Substitutions in an antibody Fv against a DUF5659 domain-containing protein

Target, from Desulfosarcina alkanivorans: MSVQSQRLETTDIYKSAVFLCNGGRLAGVRFKERKRGIVSFLIEGDGILQVDLDYRNGSAQVNALQLRHTLNHLRDVLFTRLREQGERKHGNRTGGHRSGQAY

Starting Fv, with heavy (HC) and light (LC) chains each numbered sequentially: VH: QVQLLESGGKLVKPGGSLRLSCAASGFSLSSSSMIWIRQAPGKGLEWISYISKSGDYIIYADSLMGRFTISRDNAKNSLYLQMNSLRTEDTAVYYCARGHVGKDKETGRLKYDVHWGQGTLVTVSS VL: DIVMTQSPLSLPVTPGEPASISCRSSQSLLFQLGMQLLEWYLQKPGQSPQLLIYLASIRASGVPDRFSGSGSGTDFTLKISRVEAEDAGVYYCMQSYDRPHTFGGGTKVEIK

Predicted complex (target, then binder):
Amino acid sequence: MSVQSQRLETTDIYKSAVFLCNGGRLAGVRFKERKRGIVSFLIEGDGILQVDLDYRNGSAQVNALQLRHTLNHLRDVLFTRLREQGERKHGNRTGGHRSGQAY
Amino acid sequence: QVQLLESGGKLVKPGGSLRLSCAASGFSLSSSSMIWIRQAPGKGLEWISYISKSGDYIIYADSLMGRFTISRDNAKNSLYLQMNSLRTEDTAVYYCARGHVGKDKETGRLKYDVHWGQGTLVTVSS
Amino acid sequence: DIVMTQSPLSLPVTPGEPASISCRSSQSLLFQLGMQLLEWYLQKPGQSPQLLIYLASIRASGVPDRFSGSGSGTDFTLKISRVEAEDAGVYYCMQSYDRPHTFGGGTKVEIK
Repeated sequence: MSVQSQRLETTDIYKSAVFLCNGGRLAGVRFKERKRGIVSFLIEGDGILQVDLDYRNGSAQVNALQLRHTLNHLRDVLFTRLREQGERKHGNRTGGHRSGQAY
Repeated sequence: QVQLLESGGKLVKPGGSLRLSCAASGFSLSSSSMIWIRQAPGKGLEWISYISKSGDYIIYADSLMGRFTISRDNAKNSLYLQMNSLRTEDTAVYYCARGHVGKDKETGRLKYDVHWGQGTLVTVSS
Repeated sequence: DIVMTQSPLSLPVTPGEPASISCRSSQSLLFQLGMQLLEWYLQKPGQSPQLLIYLASIRASGVPDRFSGSGSGTDFTLKISRVEAEDAGVYYCMQSYDRPHTFGGGTKVEIK
């Protein structure tokens, strides 16, 4: 019987990096409070709930160089997503951003 | 080589309409978000409109007051700016620009470039 | 909209001497992971603008290392360690934190 991939959404970028170092994969990025720089990361993978527990308990382990590279990767992903903000919302031309004009 | 070429700028009277085109070459327009930026004579740069690579997300500067519409035709590899109800303060050189996120070959890290067209002059005068 | 303020408005410089341009934003441009969402552009006489610096401090491709960007939060600086004749033009900062992106008023660098 196959085990379904676990999913977790978090705003803790260091936790996200730990998940990615431990076999998780980044499924998405959501700008929750864009103007305040608040972003959530959607992580998928087998065993990520156990990694979450280990992280909260202070027992999670990562390779230090791998963690550094993972944080750099997350920075690059965020920069890229900032250029494409709103691509997944399917909003109209005035889709909730304050640049719209009165009609 | 990436190139952007604006066209359609000319003299129009206040209240008139004009459509600007931006022809892209050296890249697929469908892979990039695009921007219109203008510069009034002797003045600074003003970001005026953005369209996402999917076309689903569009932003206009409030100064346009709903008078302009950005669009893209990926089959023609072209970006457009429809300008209506033109005013004398819309007199400017209009640029299209492309932000491109790539990778540094040696480090694999993010590299960012912005490509600008040469601009097309719109003059709104009685 | 985020207001960007540049100083000075005009900067006459002798070739070979340093130049420094200031840019201030009406709100912090700091994003996650230390990203400062600030860009610098140069518009040479008769030309389109060109990107010099992004993320406040990273030089774009082909930009000489005499150009450097620094700063954080609301205060940013572009420095040219040794100005050359080809550096003449108008320099703009631009915030990319929120749309619409907004430019500073420009700093005209003139070679004396």

All structures and binding outcomes here are computed predictions, not assay measurements.

1. In the starting Fv, our initial working design, LC Leu55 rests on target Phe79, while LC Tyr97 hydrogen-bonds to the backbone of target Arg34, Lys35 and Gly37. What does LC p.Leu55Arg/p.Tyr97His do? Result: Predicted binding is greatly reduced. LC Arg55 gains a salt bridge to target Asp76, but the pose shifts and LC His97 makes none of the tyrosine's bonds, a plausible cost.

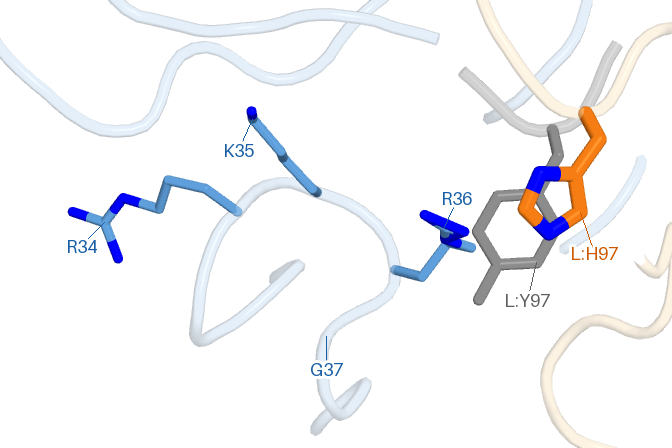
LC p.Tyr97His beside target Arg34 to Gly37, with the old side chain gray, the new orange and target residues blue. In every panel, a dashed line is a polar contact in that particular model; the discussion ignores those that don't recur across predictions.

2. HC Leu110 contacts target Asp76 and Phe79, HC Lys53 grazes target Glu84, and LC Ser96 brushes target Arg34 and Arg83. How does HC p.Lys53Arg/p.Leu110Phe with LC p.Ser96Arg fare? Result: The mutant is predicted to destabilize the complex severely. No reliable pose emerges, so contacts cannot identify the cause.

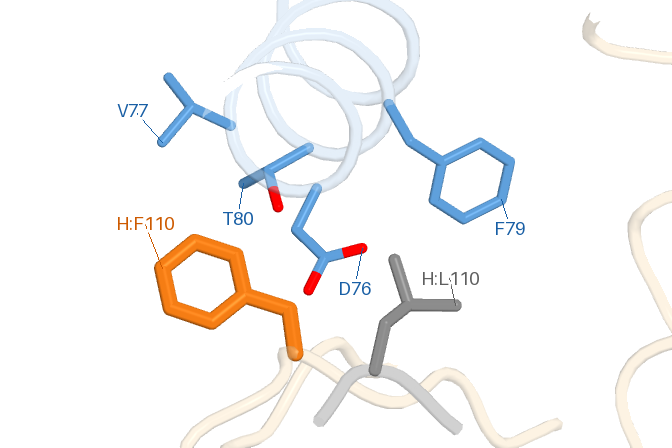
HC p.Leu110Phe with target Asp76, Val77, Phe79 and Thr80.

3. LC Leu33 packs against target Ile13, Leu74 and Arg75, LC Asp98 pairs with target Lys35, and HC Ile58 has no lasting contact. What follows from HC p.Ile58Tyr with LC p.Leu33Ile/p.Asp98Met? Result: Predicted binding is reduced. The pose shifts, LC Ile33 trades target Leu74 for Leu78, and HC Tyr58 adds little. Uncharged LC Met98 loses the salt bridge, which may contribute.

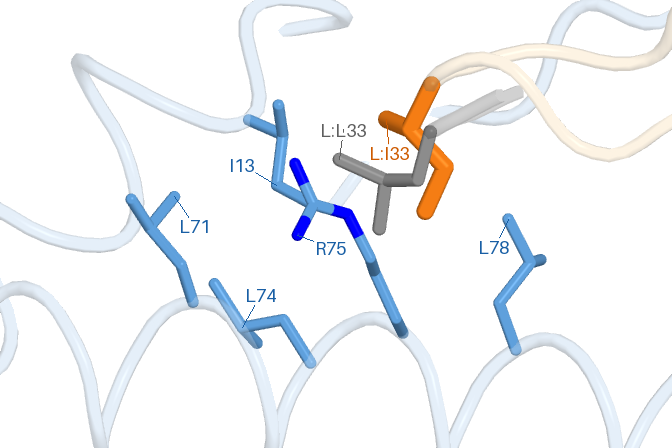
LC p.Leu33Ile among target Ile13, Leu74, Arg75 and Leu78.

4. HC Tyr50 hydrogen-bonds to the backbone of target Arg83, and LC Arg99 to that of Leu82 and Arg83. What if both change along with the buried-type hydrophobe LC Leu33, in HC p.Tyr50Arg with LC p.Leu33Asn/p.Arg99Tyr? Result: Predicted binding is sharply reduced. HC Arg50 keeps its bond, LC Tyr99 loses both, and LC Asn33 retains only target Ile13. A polar amide probably suits this oily patch poorly, though its share is uncertain.

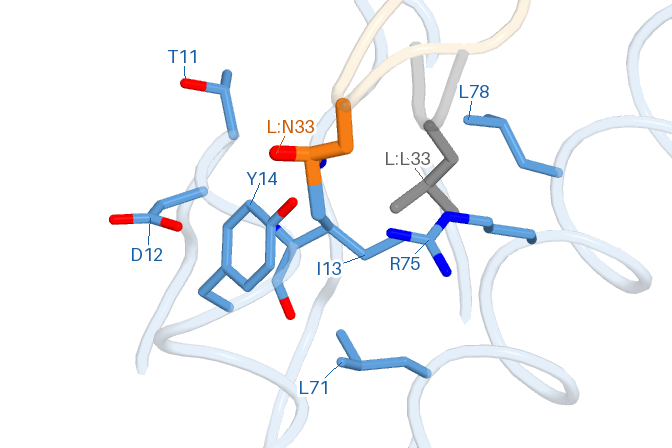
LC p.Leu33Asn near target Ile13, Arg75 and Leu78.

5. LC Ser96 lies at the edge of contact with target Arg34 and Arg83. What does LC p.Ser96Arg do alone? Result: It is predicted to destabilize the complex strongly. The arginine presses against target Arg83, and HC Leu110 loses its backbone bond to target Asp76. Charge repulsion is the likely reason, and may also help explain mutant 2.

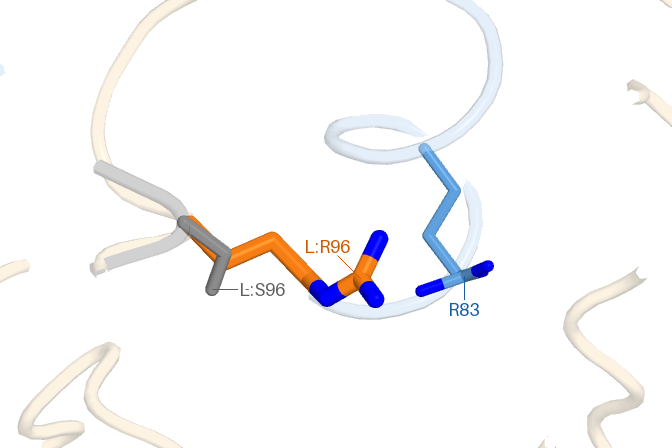
LC p.Ser96Arg beside target Arg83.

6. HC Val101 leans on target Phe79. How does shortening it with HC p.Val101Ala affect the complex? Result: Predicted binding is essentially unchanged, and valine stays. The alanine touches target Thr80 instead, suggesting that the original contact is dispensable.

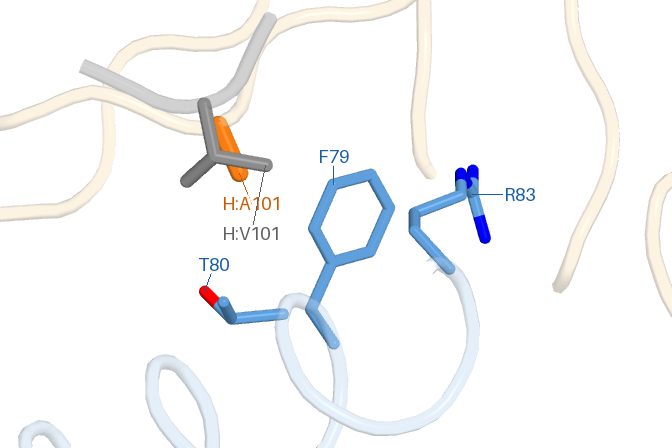
HC p.Val101Ala near target Phe79, Thr80 and Arg83.

7. HC Ser52 has no stable partner, and HC Val101 still touches target Phe79. What happens when both grow, in HC p.Ser52His/p.Val101Met? Result: Predicted binding is drastically reduced. The mutant has no dependable pose, leaving the two effects inseparable.

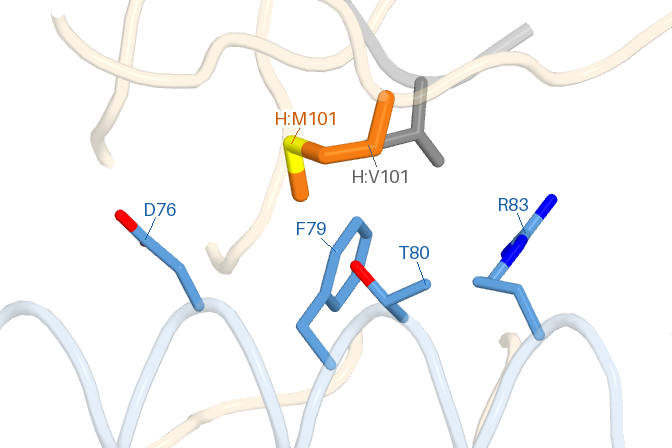
HC p.Val101Met with target Asp76, Phe79, Thr80 and Arg83.

8. LC Phe31 nestles against target Phe31, Gly37, Val39 and Leu82. HC Leu110 covers target Asp76 and Phe79, while HC Ile58 is free. What comes of HC p.Ile58Tyr/p.Leu110Gln with LC p.Phe31Leu? Result: The mutant is predicted to destabilize the complex markedly. Weaker hydrophobic packing is conceivable, but there is no trustworthy pose to check.

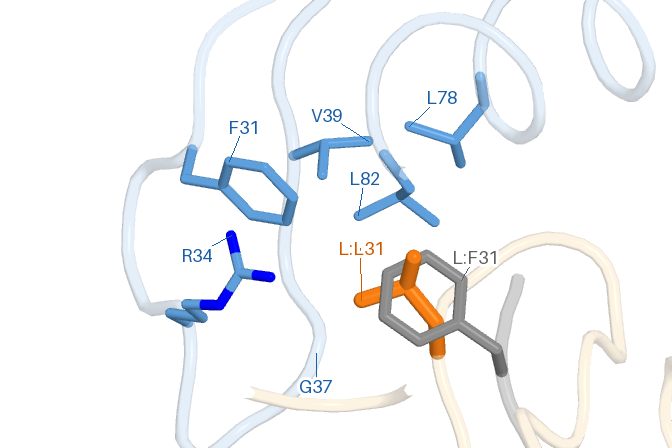
LC p.Phe31Leu among target Phe31, Gly37, Val39 and Leu82.

9. HC Ser33 just reaches target Arg83. What does the extra methyl of HC p.Ser33Thr do? Result: Predicted binding is about the same, so serine remains. Threonine only skims target Arg83 and Glu84, apparently too lightly to matter.

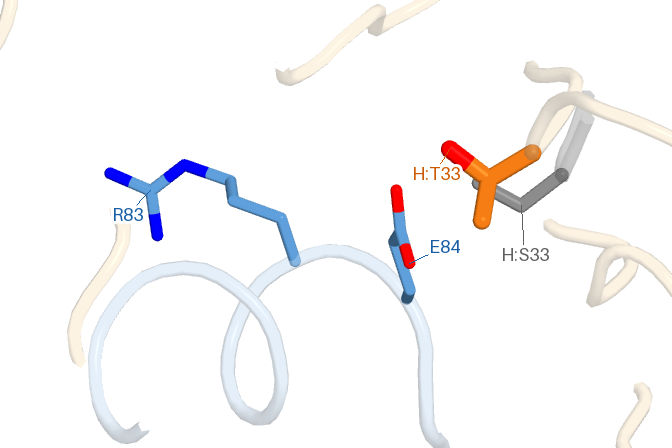
HC p.Ser33Thr beside target Arg83 and Glu84.

10. HC Tyr57 lies against target Gln85 and Gly86, and HC Ser52 is unengaged. How does HC p.Ser52Tyr/p.Tyr57Asp compare? Result: Predicted binding is improved, and this becomes the working design. In a shifted pose, HC Tyr52 spans target Arg83 to Gly86, HC Asp57 bonds to the backbone of target Glu87, and HC Ser54 gains a backbone bond with target Glu84. The pair probably grips the helix end and following loop more fully.

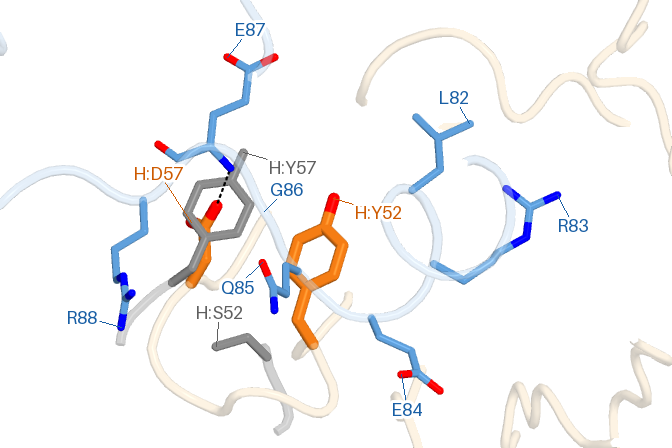
HC p.Ser52Tyr/p.Tyr57Asp along target Leu82 to Arg88.

11. HC Asp57 now holds target Gly86 and Glu87, HC Leu110 meets target Asp76 and Phe79, and LC Leu37 touches target Leu82. What about HC p.Asp57Val/p.Leu110Ile with LC p.Leu37Phe? Result: Predicted binding is heavily reduced. HC Ile110 keeps the old contacts and LC Phe37 adds target Phe79, but the pose moves. Valine's side chain cannot hydrogen-bond, which may explain the lost hold on the loop.

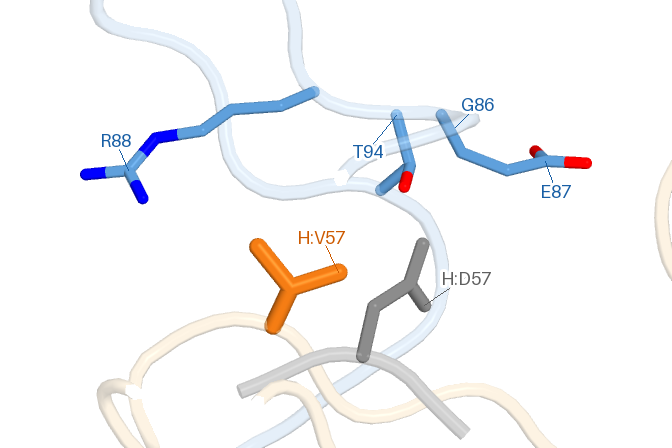
HC p.Asp57Val near target Gly86, Glu87 and Arg88.

12. LC Phe31 still sits among target Phe31, Gly37, Val39 and Leu82. What does a hydroxyl, from LC p.Phe31Tyr, change? Result: The substitution is predicted to destabilize the complex. The tyrosine bonds to the backbone of target Gly37, while LC Gln32 loses its bond there and LC Tyr97 loses those to target Arg34 and Lys35. With these neighbours, the hydroxyl seems to compete with existing bonds.

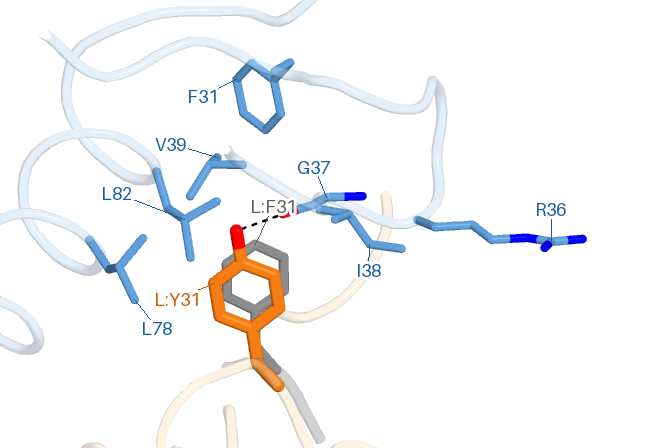
LC p.Phe31Tyr among target Phe31, Gly37, Val39 and Leu82.

13. LC Leu33 contacts target Ile13, Leu74 and Arg75. How does the larger ring of LC p.Leu33Phe fare? Result: Predicted binding is much reduced. The ring reaches target Phe41 and Leu78 but leaves Leu74 and Arg75. The pose shifts and HC Tyr52 loses target Arg83, suggesting that, in this setting, fitting the ring disturbs distant contacts.

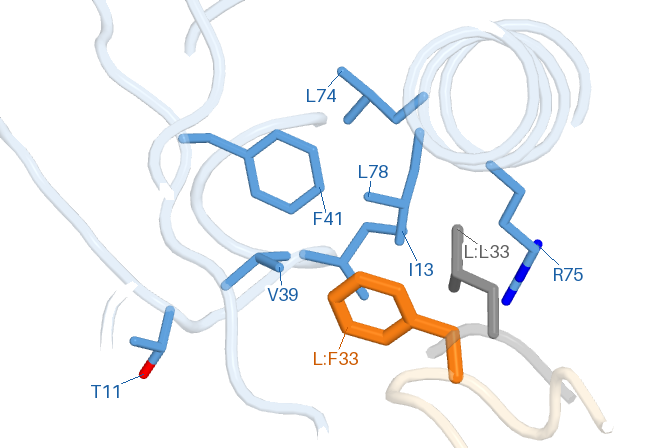
LC p.Leu33Phe among target Ile13, Phe41, Leu74, Arg75 and Leu78.

14. HC Asp57 touches target Gly86 and bonds to the backbone of Glu87. What does removing its charge with HC p.Asp57Asn do? Result: The mutant is predicted to stabilize the complex and becomes the working design. Asparagine bonds to the backbone of both target Gln85 and Glu87, and in the adjusted pose LC Gln32 reaches target Thr11. A neutral amide, both donor and acceptor, probably suits this acidic stretch better.

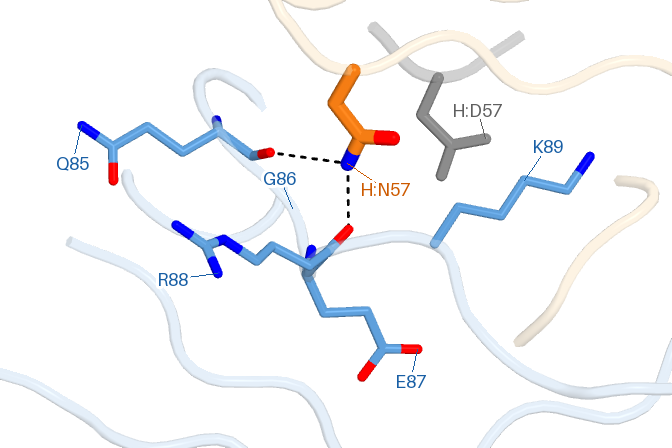
HC p.Asp57Asn beside target Gln85 to Lys89.

15. HC Lys53 now forms a salt bridge with target Glu84, LC Gln32 bonds to the backbone of target Thr11, Gly37 and Val39, and LC Leu33 touches target Ile13, Leu74, Arg75 and Leu78. What follows from HC p.Lys53Arg with LC p.Gln32Glu/p.Leu33Phe? Result: Predicted binding is steeply reduced. HC Arg53 preserves the bridge and LC Phe33 adds target Phe41. LC Glu32 loses all the glutamine's bonds and brings a charge against hydrophobic target Val39 and Leu78, a possible cause.

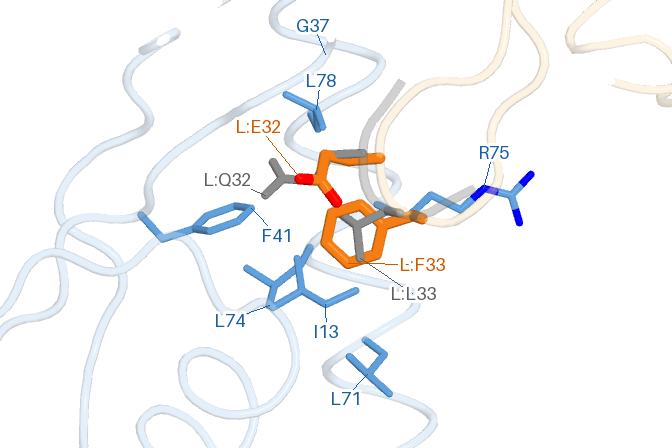
LC p.Gln32Glu/p.Leu33Phe near target Ile13, Gly37, Phe41 and Leu78.

16. LC Phe31 contacts target Arg34, Gly37, Val39, Leu78 and Leu82, with LC Gln32 and Leu33 placed as before. What does LC p.Phe31Tyr/p.Gln32Pro/p.Leu33Phe do? Result: Predicted binding is improved, and the mutant is adopted. LC Tyr31 bonds to the backbone of target Arg34, LC Pro32 packs against target Gly37 and Leu78, and LC Phe33 adds target Phe41 while keeping the leucine's contacts. Each aromatic substitution was unfavorable alone in an earlier working design. Proline may shape the loop to accommodate them, but it was never tested separately.

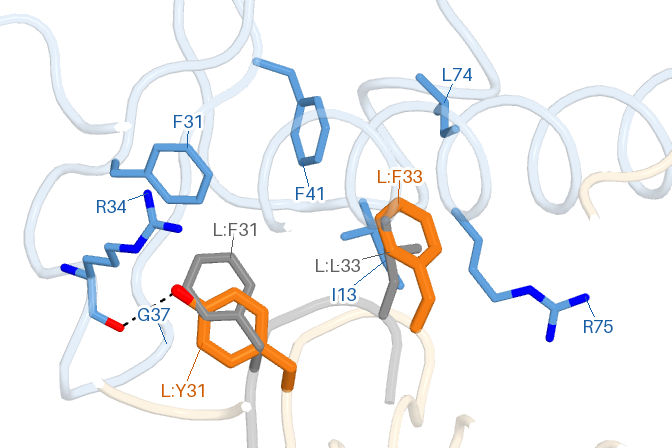
LC p.Phe31Tyr/p.Leu33Phe among target Ile13, Arg34, Gly37, Phe41 and Leu74.

The best design carries HC p.Ser52Tyr/p.Tyr57Asn and LC p.Phe31Tyr/p.Gln32Pro/p.Leu33Phe, and its predicted binding is greatly improved over the start: VH: QVQLLESGGKLVKPGGSLRLSCAASGFSLSSSSMIWIRQAPGKGLEWISYIYKSGDNIIYADSLMGRFTISRDNAKNSLYLQMNSLRTEDTAVYYCARGHVGKDKETGRLKYDVHWGQGTLVTVSS VL: DIVMTQSPLSLPVTPGEPASISCRSSQSLLYPFGMQLLEWYLQKPGQSPQLLIYLASIRASGVPDRFSGSGSGTDFTLKISRVEAEDAGVYYCMQSYDRPHTFGGGTKVEIK

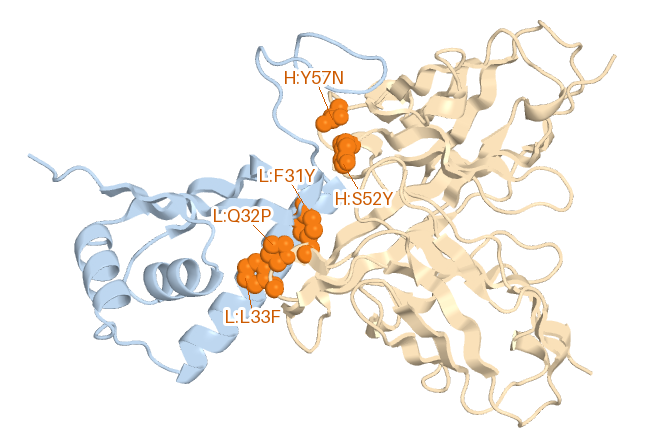
The final complex, with the target pale blue, the binder pale orange and side chains differing from the start as orange spheres.

Against this target, the predictions favor nonpolar cover for its hydrophobic face: LC Tyr31, Pro32 and Phe33, taken together, over target Ile13, Val39, Phe41, Leu74, Leu78 and Leu82, with HC Leu110 and Tyr112 and LC Met35 and Leu55 around target Phe79. Along target Arg83 to Glu87, they favor an aromatic at HC 52 paired with a small, neutral polar residue at HC 57. They also retain LC Tyr97 against the target backbone at Lys35 and Gly37, and salt bridges from LC Glu39, LC Asp98, HC Arg109 and HC Lys53 to target Arg83, Lys35, Asp76 and Glu84, respectively.

The predictions disfavor positive charge at LC 96, where a small serine fits beside target Arg83, and either aromatic substitution at LC 31 or 33 made alone. Less certainly, because they came with other substitutions, they disfavor an acid at LC 32, a polar residue at LC 33 and valine at HC 57.